Researcher: The target is a type II toxin-antitoxin system RelE/ParE family toxin from Cyanobacteriota: MPHRSRRWRKRFDCGHRGFGKYCHCCAVREMRRQAKAVQRKASREERSQQKRFNGFDLSMLPKAMIKKAKSILGKLTQGVHPGALGGKQFQFDRNLMRIPIGYRHRLLCRRKDDGIEPVELMTHEDYNSISHNTRR

The starting nanobody, numbered sequentially, is: QVQLVESGGGLVQSGDSLRLSCTASGRTAVLGNMGWYRQAPGKRRELVADINRGGDTNYADSVKGRFTISRDNTKDTVYLQMNSLKPEDTAVYYCNAKKLIGKEQYWGKGTQVTVSS

A model of the two together, with the target as the first chain:
Amino acid sequence: MPHRSRRWRKRFDCGHRGFGKYCHCCAVREMRRQAKAVQRKASREERSQQKRFNGFDLSMLPKAMIKKAKSILGKLTQGVHPGALGGKQFQFDRNLMRIPIGYRHRLLCRRKDDGIEPVELMTHEDYNSISHNTRR
Amino acid sequence: QVQLVESGGGLVQSGDSLRLSCTASGRTAVLGNMGWYRQAPGKRRELVADINRGGDTNYADSVKGRFTISRDNTKDTVYLQMNSLKPEDTAVYYCNAKKLIGKEQYWGKGTQVTVSS
Repeated sequence: MPHRSRRWRKRFDCGHRGFGKYCHCCAVREMRRQAKAVQRKASREERSQQKRFNGFDLSMLPKAMIKKAKSILGKLTQGVHPGALGGKQFQFDRNLMRIPIGYRHRLLCRRKDDGIEPVELMTHEDYNSISHNTRR
Repeated sequence: QVQLVESGGGLVQSGDSLRLSCTASGRTAVLGNMGWYRQAPGKRRELVADINRGGDTNYADSVKGRFTISRDNTKDTVYLQMNSLKPEDTAVYYCNAKKLIGKEQYWGKGTQVTVSS
């Protein structure tokens, strides 16, 4: 007697009908959900990288200033002296410098044995708070 | 992220001296005010001393004249020289540092100082 089995369409726990051990409809939907999540993660990572330079986060800058900031950071990496970039030292600590990025932002930098390390971006208000916080 | 590591604690006798050190690692932030707090069993954490980046100091009344805070900005290190120790100085001593810019602050895990009679 030949081995024949007619698979019946059955109702899975999710309420769909089909063949086999699992609902193909739900499996496809789950695969699509996972694929969308991976694509969304990749897109977020790409946009985040456009607002970064060598791990330095530029996302608080206006878009027009991001290009200028990347240029400044690149020149610092190449060994350009901060003075040539409009940088000035702080009086309370000669190893700290600030470099203007447009009118409203400054890049805080620190002198290290191996060059100039960019530390963080600051607004005009942040800059004023430095002077207040160092006087006592 | 900044991590603070304290050292120099221990067990000493009344009248002895200890020097605490606290070094910041992580180096992606410039630190403003740094200081030492202490907490004895059953008591609130209290300020012992702090120092700003320009070198201005502030001390709790209970330690004035006995303790000296100092810092080395090139090493991101703050020190507490503790002289004429008393049993009342027995506590866990915590390093604190605030970012120069913004409101973030960091705490060390603490170092035990025990002063026996």

Modeller: Every structure and binding verdict here comes from computation, not experiment.

Researcher: Binder N52 in CDR2 only grazes target N133, T134 and R135. Would dropping N52->T mean missing a better binder?

Modeller: Yes, it is predicted to bind better and becomes the incumbent. T52 rests against target T134, R135 and R136, so its compact, branched side chain probably fits this stretch more closely.

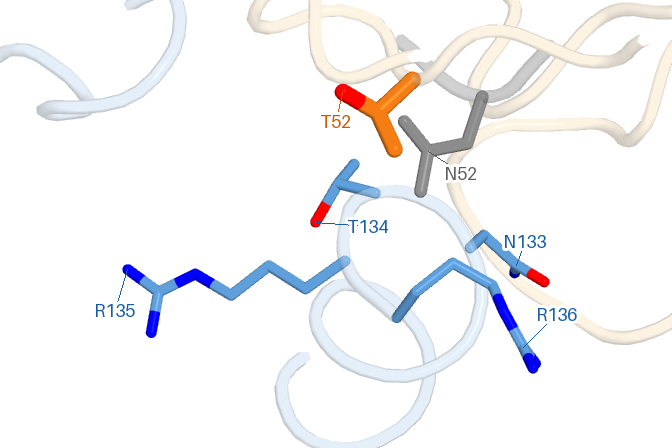
N52->T beside target N133 to R136, with the old side chain gray, the new one orange and target residues blue. In every panel, a dashed line is a polar contact in that particular model; the text goes by what most predictions agree on, which may be fewer bonds.

Researcher: Binder T28 and A29 brush target V119, with A29 also near R110. Binder T52 lies along target T134 to R136, and R53 meets target F92 and L96 and salt-bridges D93. Do T28->F, A29->I, T52->S and R53->K tighten or loosen the complex?

Modeller: They loosen the modelled complex greatly. F28 gains packing around target F56 and V119 and K53 keeps the bridge, but K53 leaves target L96 and S52 hardly reaches T134. Those losses may outweigh the gains.

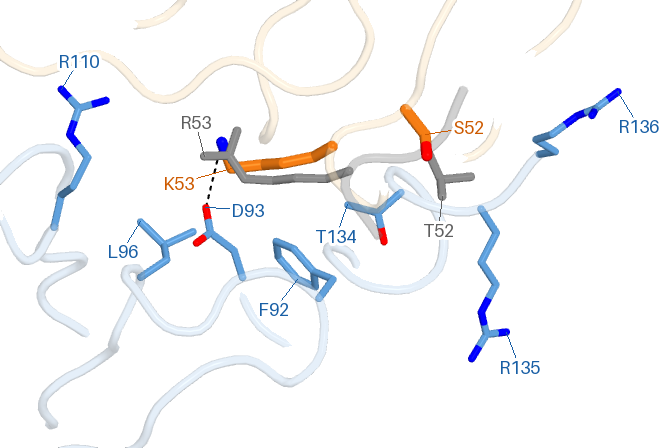
R53->K and T52->S near target F92, D93, L96 and T134.

Researcher: Binder R27 has no steady partner, L100 packs against target F92, L108 and I130, and G102's backbone hydrogen-bonds to target S129 and N133. Are R27->L, L100->T and G102->I, together with T52->S, deleterious?

Modeller: Yes, severely in the prediction. No reliable pose emerges, so contacts cannot say which change is responsible.

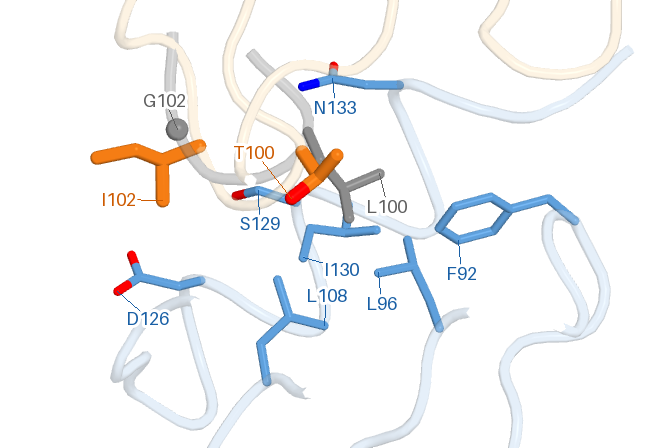
L100->T and G102->I near target F92, S129, I130 and N133.

Researcher: How would binding shift with T52->S and R53->Y, replacing the threonine beside target T134 to R136 and the arginine paired with target D93?

Modeller: It is predicted to weaken. Y53 packs against target F92 and L96, but offers D93 a hydrogen bond in place of a salt bridge. S52 retains only target R135. Either loss could matter.

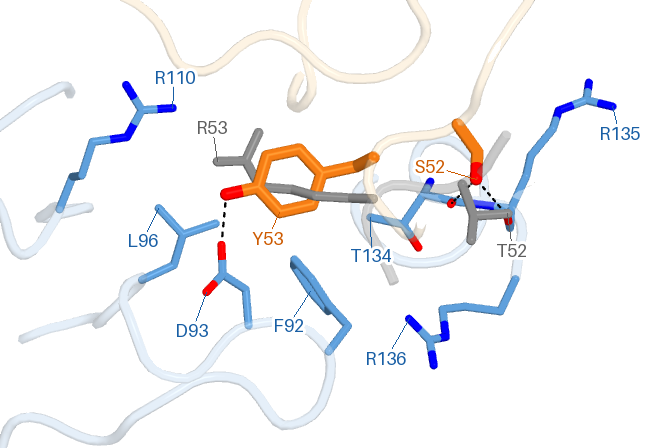
R53->Y and T52->S near target F92, D93, L96 and R135.

Researcher: Binder G54 skims target F92. Good or bad for binding: G54->F?

Modeller: Very bad in the model, with no dependable pose. A bulky ring may not fit at this point in CDR2.

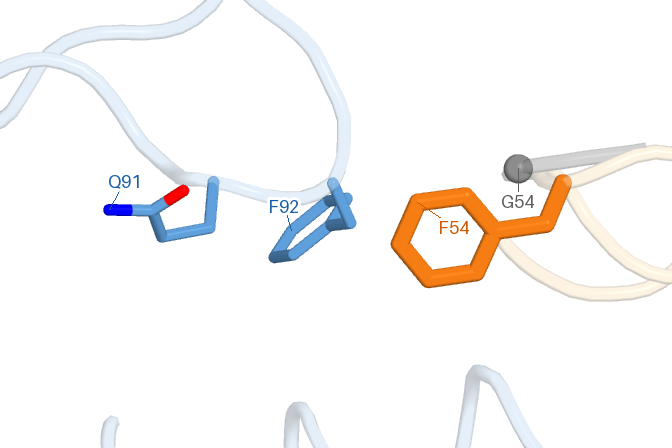
G54->F near target Q91 and F92.

Researcher: Binder A29 grazes target R110 and V119, while L100 sits among target F92, L108 and I130. Would skipping A29->L with L100->D cost me a better binder?

Modeller: No, predicted binding falls sharply and the placement is uncertain. Putting a carboxylate among hydrophobic residues is probably costly, though L29 could contribute.

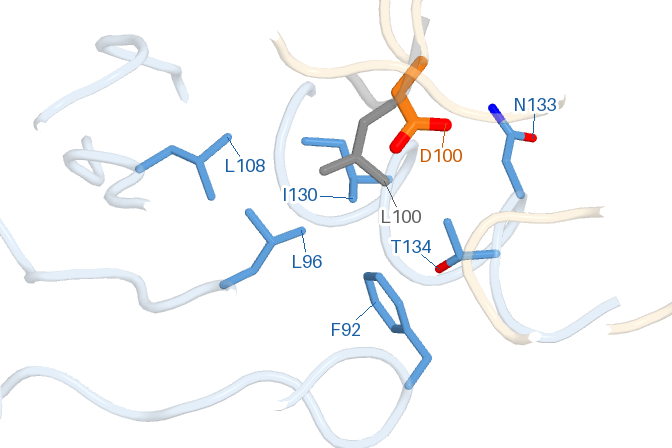
L100->D near target F92, L96, L108 and I130.

Researcher: Binder T52 contacts target T134 to R136, and K98 just reaches target N133. Do T52->N and K98->F tighten or loosen the complex?

Modeller: They loosen it in the model. N52 hydrogen-bonds to target T134's backbone but gives up R135 and R136, and F98 finds no steady partner. This fits the earlier preference for threonine.

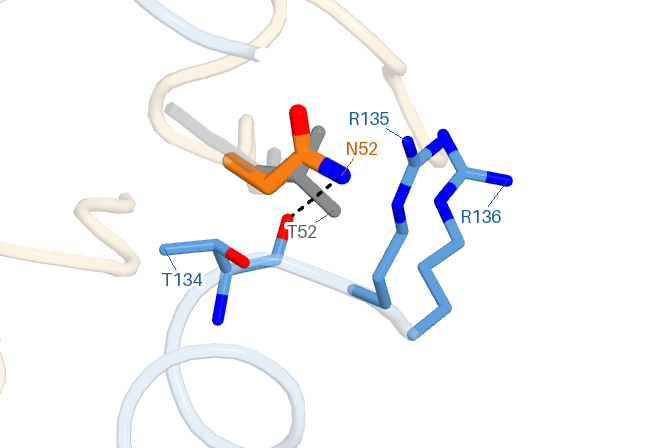
T52->N beside target T134, R135 and R136.

Researcher: Binder K99 in CDR3 salt-bridges target E120, and its backbone hydrogen-bonds to N133. Is K99->R deleterious?

Modeller: No, it is predicted to help and joins the incumbent. R99 keeps both interactions. Its broad guanidinium group may pair better with glutamate, but the contacts alone do not explain the gain.

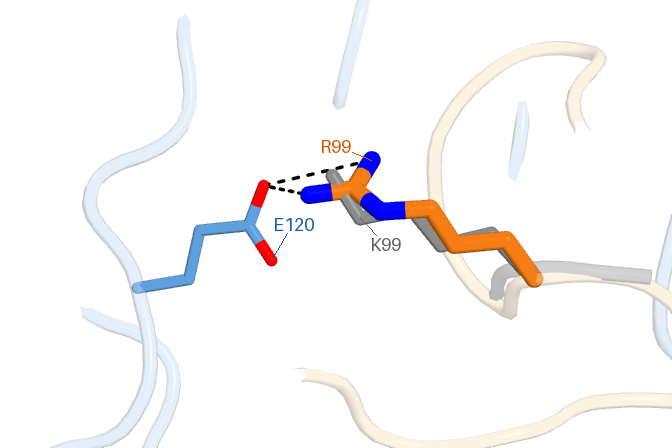
K99->R beside target E120.

Researcher: Binder V30 in CDR1 touches target L96, L108 and V119, and I101 in CDR3 touches target E120, M122, D126 and I130. How would binding shift with V30->I and I101->V?

Modeller: It is predicted to strengthen, and both carry forward. I30 also reaches target R110, while the smaller V101 keeps the same partners. The fit may be snugger, although binder D76 loses its bridge to R110 and neither change is isolated here.

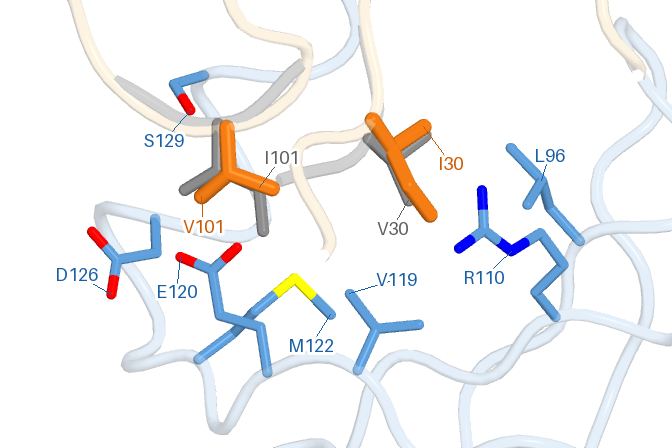
I101->V and V30->I near target L96, R110, V119, M122 and D126.

Researcher: Binder G32 skims target N133 and T134, and R53 pairs with target D93. Binder L100 occupies the patch around target F92, and G102 bonds to target S129 and N133. Good or bad: G32->D, R53->Q, L100->F and G102->S?

Modeller: Very bad, as computed, and no trustworthy pose results. Lost charge pairing or crowding could be responsible.

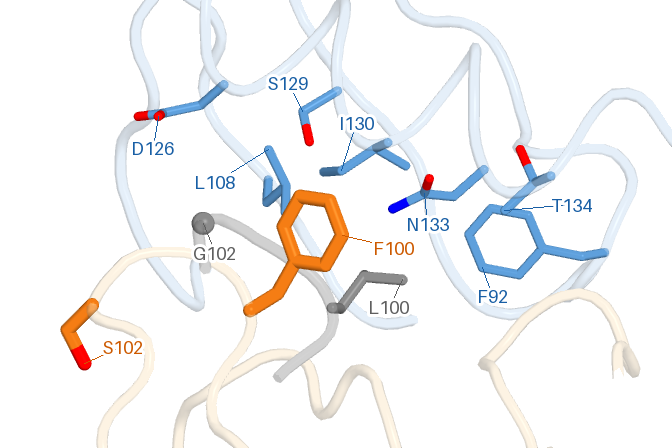
L100->F and G102->S near target F92, L108, S129 and N133.

Researcher: Binder N33 hydrogen-bonds to the backbone of target N133 and R135. Binder I30, R53 and V101 meet target V119, D93 and M122, respectively. Would I miss a better binder by dropping the design with I30->Y, N33->R, R53->L and V101->I?

Modeller: No, predicted binding declines steeply, without a credible pose. Earlier incumbents accommodate I101, so the other changes are likelier causes.

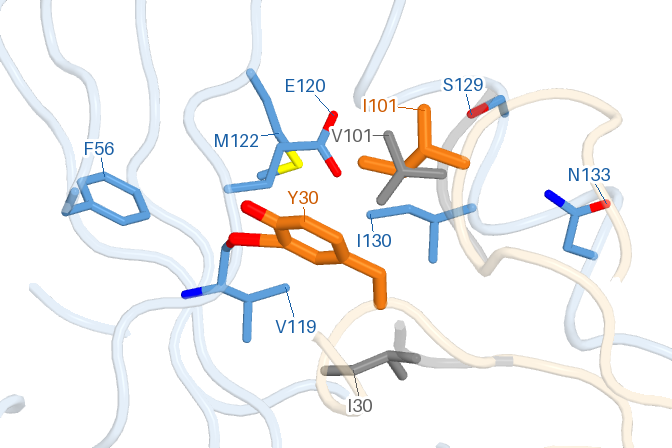
V101->I and I30->Y near target F56, V119, E120 and M122.

Researcher: Binder R53 lies against target F92 and L96 while bridging to D93. Does R53->D alone tighten or loosen the complex?

Modeller: It loosens the modelled complex greatly. D53 still touches target F92 but loses L96 and puts a negative charge beside D93. Attraction probably turns into repulsion.

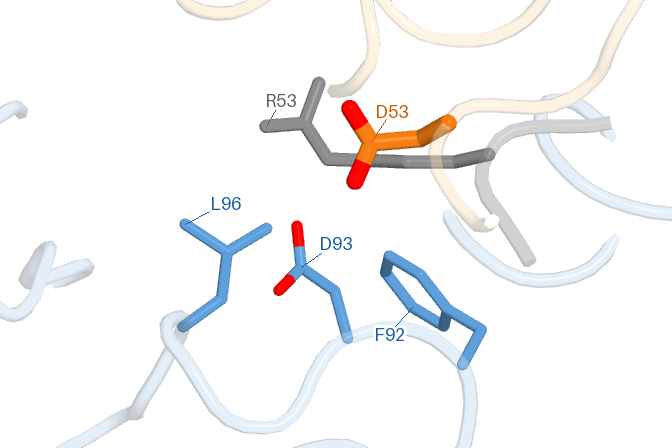
R53->D beside target F92, D93 and L96.

Researcher: Binder D56 leans on target R136, and V101 on target E120, M122, D126 and I130. Are D56->H and V101->Y deleterious?

Modeller: Yes, strongly so in the prediction. H56 keeps target R136. Y101 hydrogen-bonds to target E120 and the L121 backbone, and trades I130 for L108. The ring may fit poorly despite those bonds, or removing the acid near R136 may hurt.

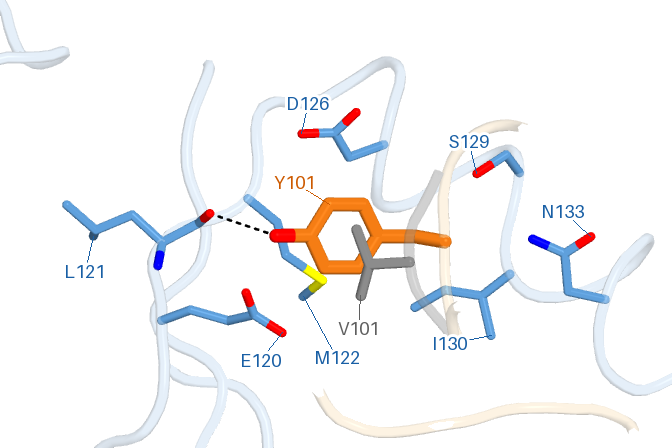
V101->Y near target E120, L121, M122, D126 and I130.

Researcher: Binder R27, L31 and E104 lack steady target contacts, while K98 now rests on target N133. How would binding shift with R27->D, L31->P, K98->L and E104->R?

Modeller: It is predicted to strengthen, and all four enter the incumbent. L98 still meets target N133, and the others remain unengaged. Elsewhere, binder N73's backbone gains a hydrogen bond to target R110, while binder I30 and L100 lose target L108. Proline might stiffen CDR1, but the contacts give no clear explanation.

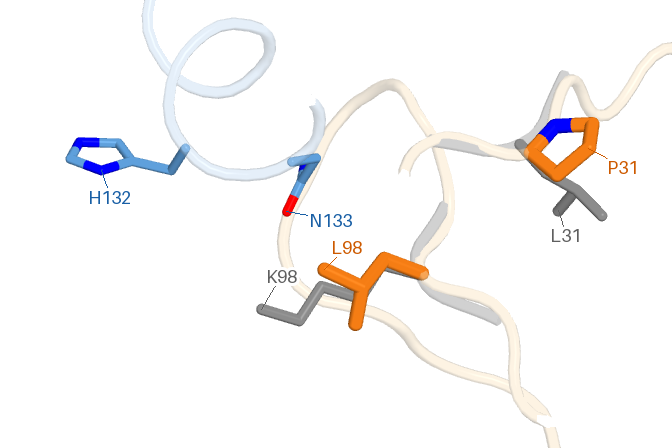
K98->L and L31->P with target H132 and N133.

Researcher: Binder I30 now touches target L96, R110 and V119. Good or bad: I30->V?

Modeller: Neither; predicted binding is about the same, so I30 stays. V30 loses target R110 but keeps L96 and V119, suggesting that either branched side chain covers this hydrophobic patch adequately.

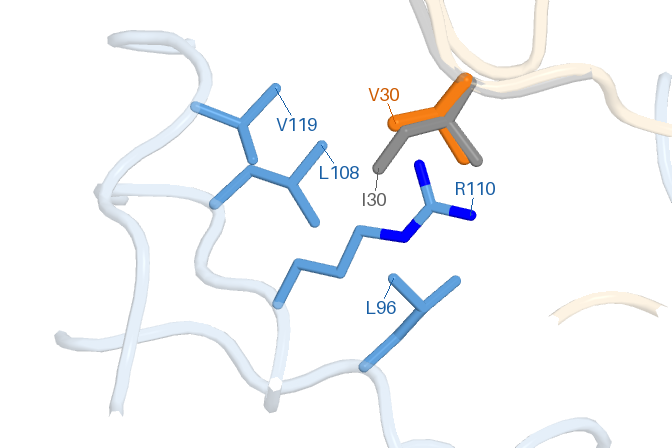
I30->V near target L96, L108, R110 and V119.

Researcher: Binder G54 grazes target F92, and L98 rests on target N133. Would leaving out G54->S with L98->R mean missing a better binder?

Modeller: No, modelled binding is about equal, and the incumbent stands. S54 packs against target F92 and R98 against N133. Position 54 seems to have room for a small side chain, and 98 seems tolerant of charge.

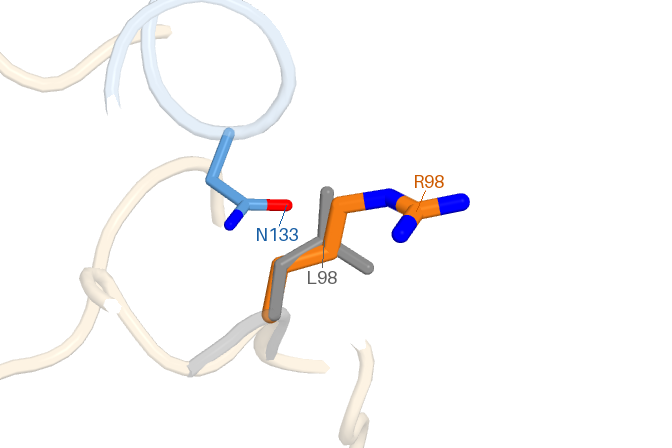
L98->R beside target N133.

Researcher: Binder R99 salt-bridges target E120, and G102's backbone bonds to target S129 and N133. Do R99->H and G102->L tighten or loosen the complex?

Modeller: They loosen it greatly in the model. Both keep their backbone bonds to target N133, but the E120 bridge and S129 bond vanish. Histidine is probably too short and too weakly charged, and leucine may displace the loop.

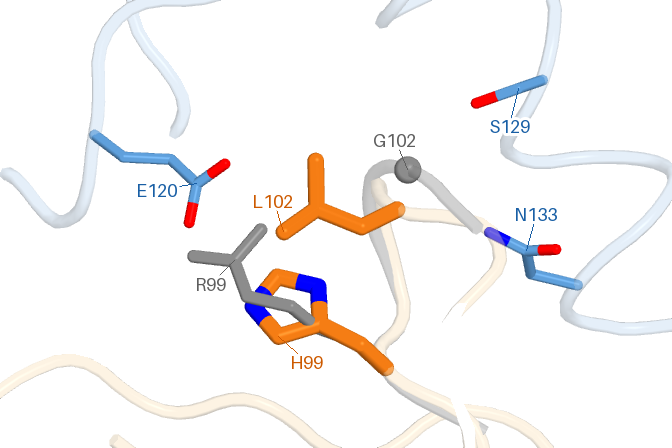
R99->H and G102->L near target E120, S129 and N133.

Researcher: Which design is best overall?

Modeller: The incumbent with R27->D, V30->I, L31->P, N52->T, K98->L, K99->R, I101->V and E104->R. It has a confidently modelled interface and is predicted to bind far better than the start: QVQLVESGGGLVQSGDSLRLSCTASGDTAIPGNMGWYRQAPGKRRELVADITRGGDTNYADSVKGRFTISRDNTKDTVYLQMNSLKPEDTAVYYCNALRLVGKRQYWGKGTQVTVSS

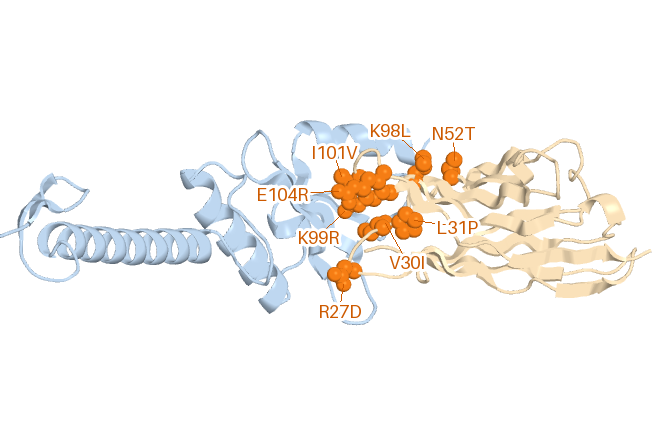
The final complex, with the target pale blue, the binder pale orange and side chains that differ from the start as orange spheres.

Researcher: What does this target want from a binder?

Modeller: The predictions favor arginines at binder 53 and 99, paired with target D93 and E120, and threonine at binder 52, along target T134 to R136. They favor moderately sized aliphatic side chains for packing: isoleucine or valine at 30 against target L96 and V119, leucine at 100 against target F92 and I130, and valine at 101 against target M122 and I130. Binder N33 and the CDR3 backbone hold target N133 through hydrogen bonds.

They disfavor an acid at binder 53 and a bulky ring at 54. Designs with polar residues at 100, aromatics at 30, 100 or 101, or replacements for G102 also fare badly in the model, though that evidence comes only from combined changes.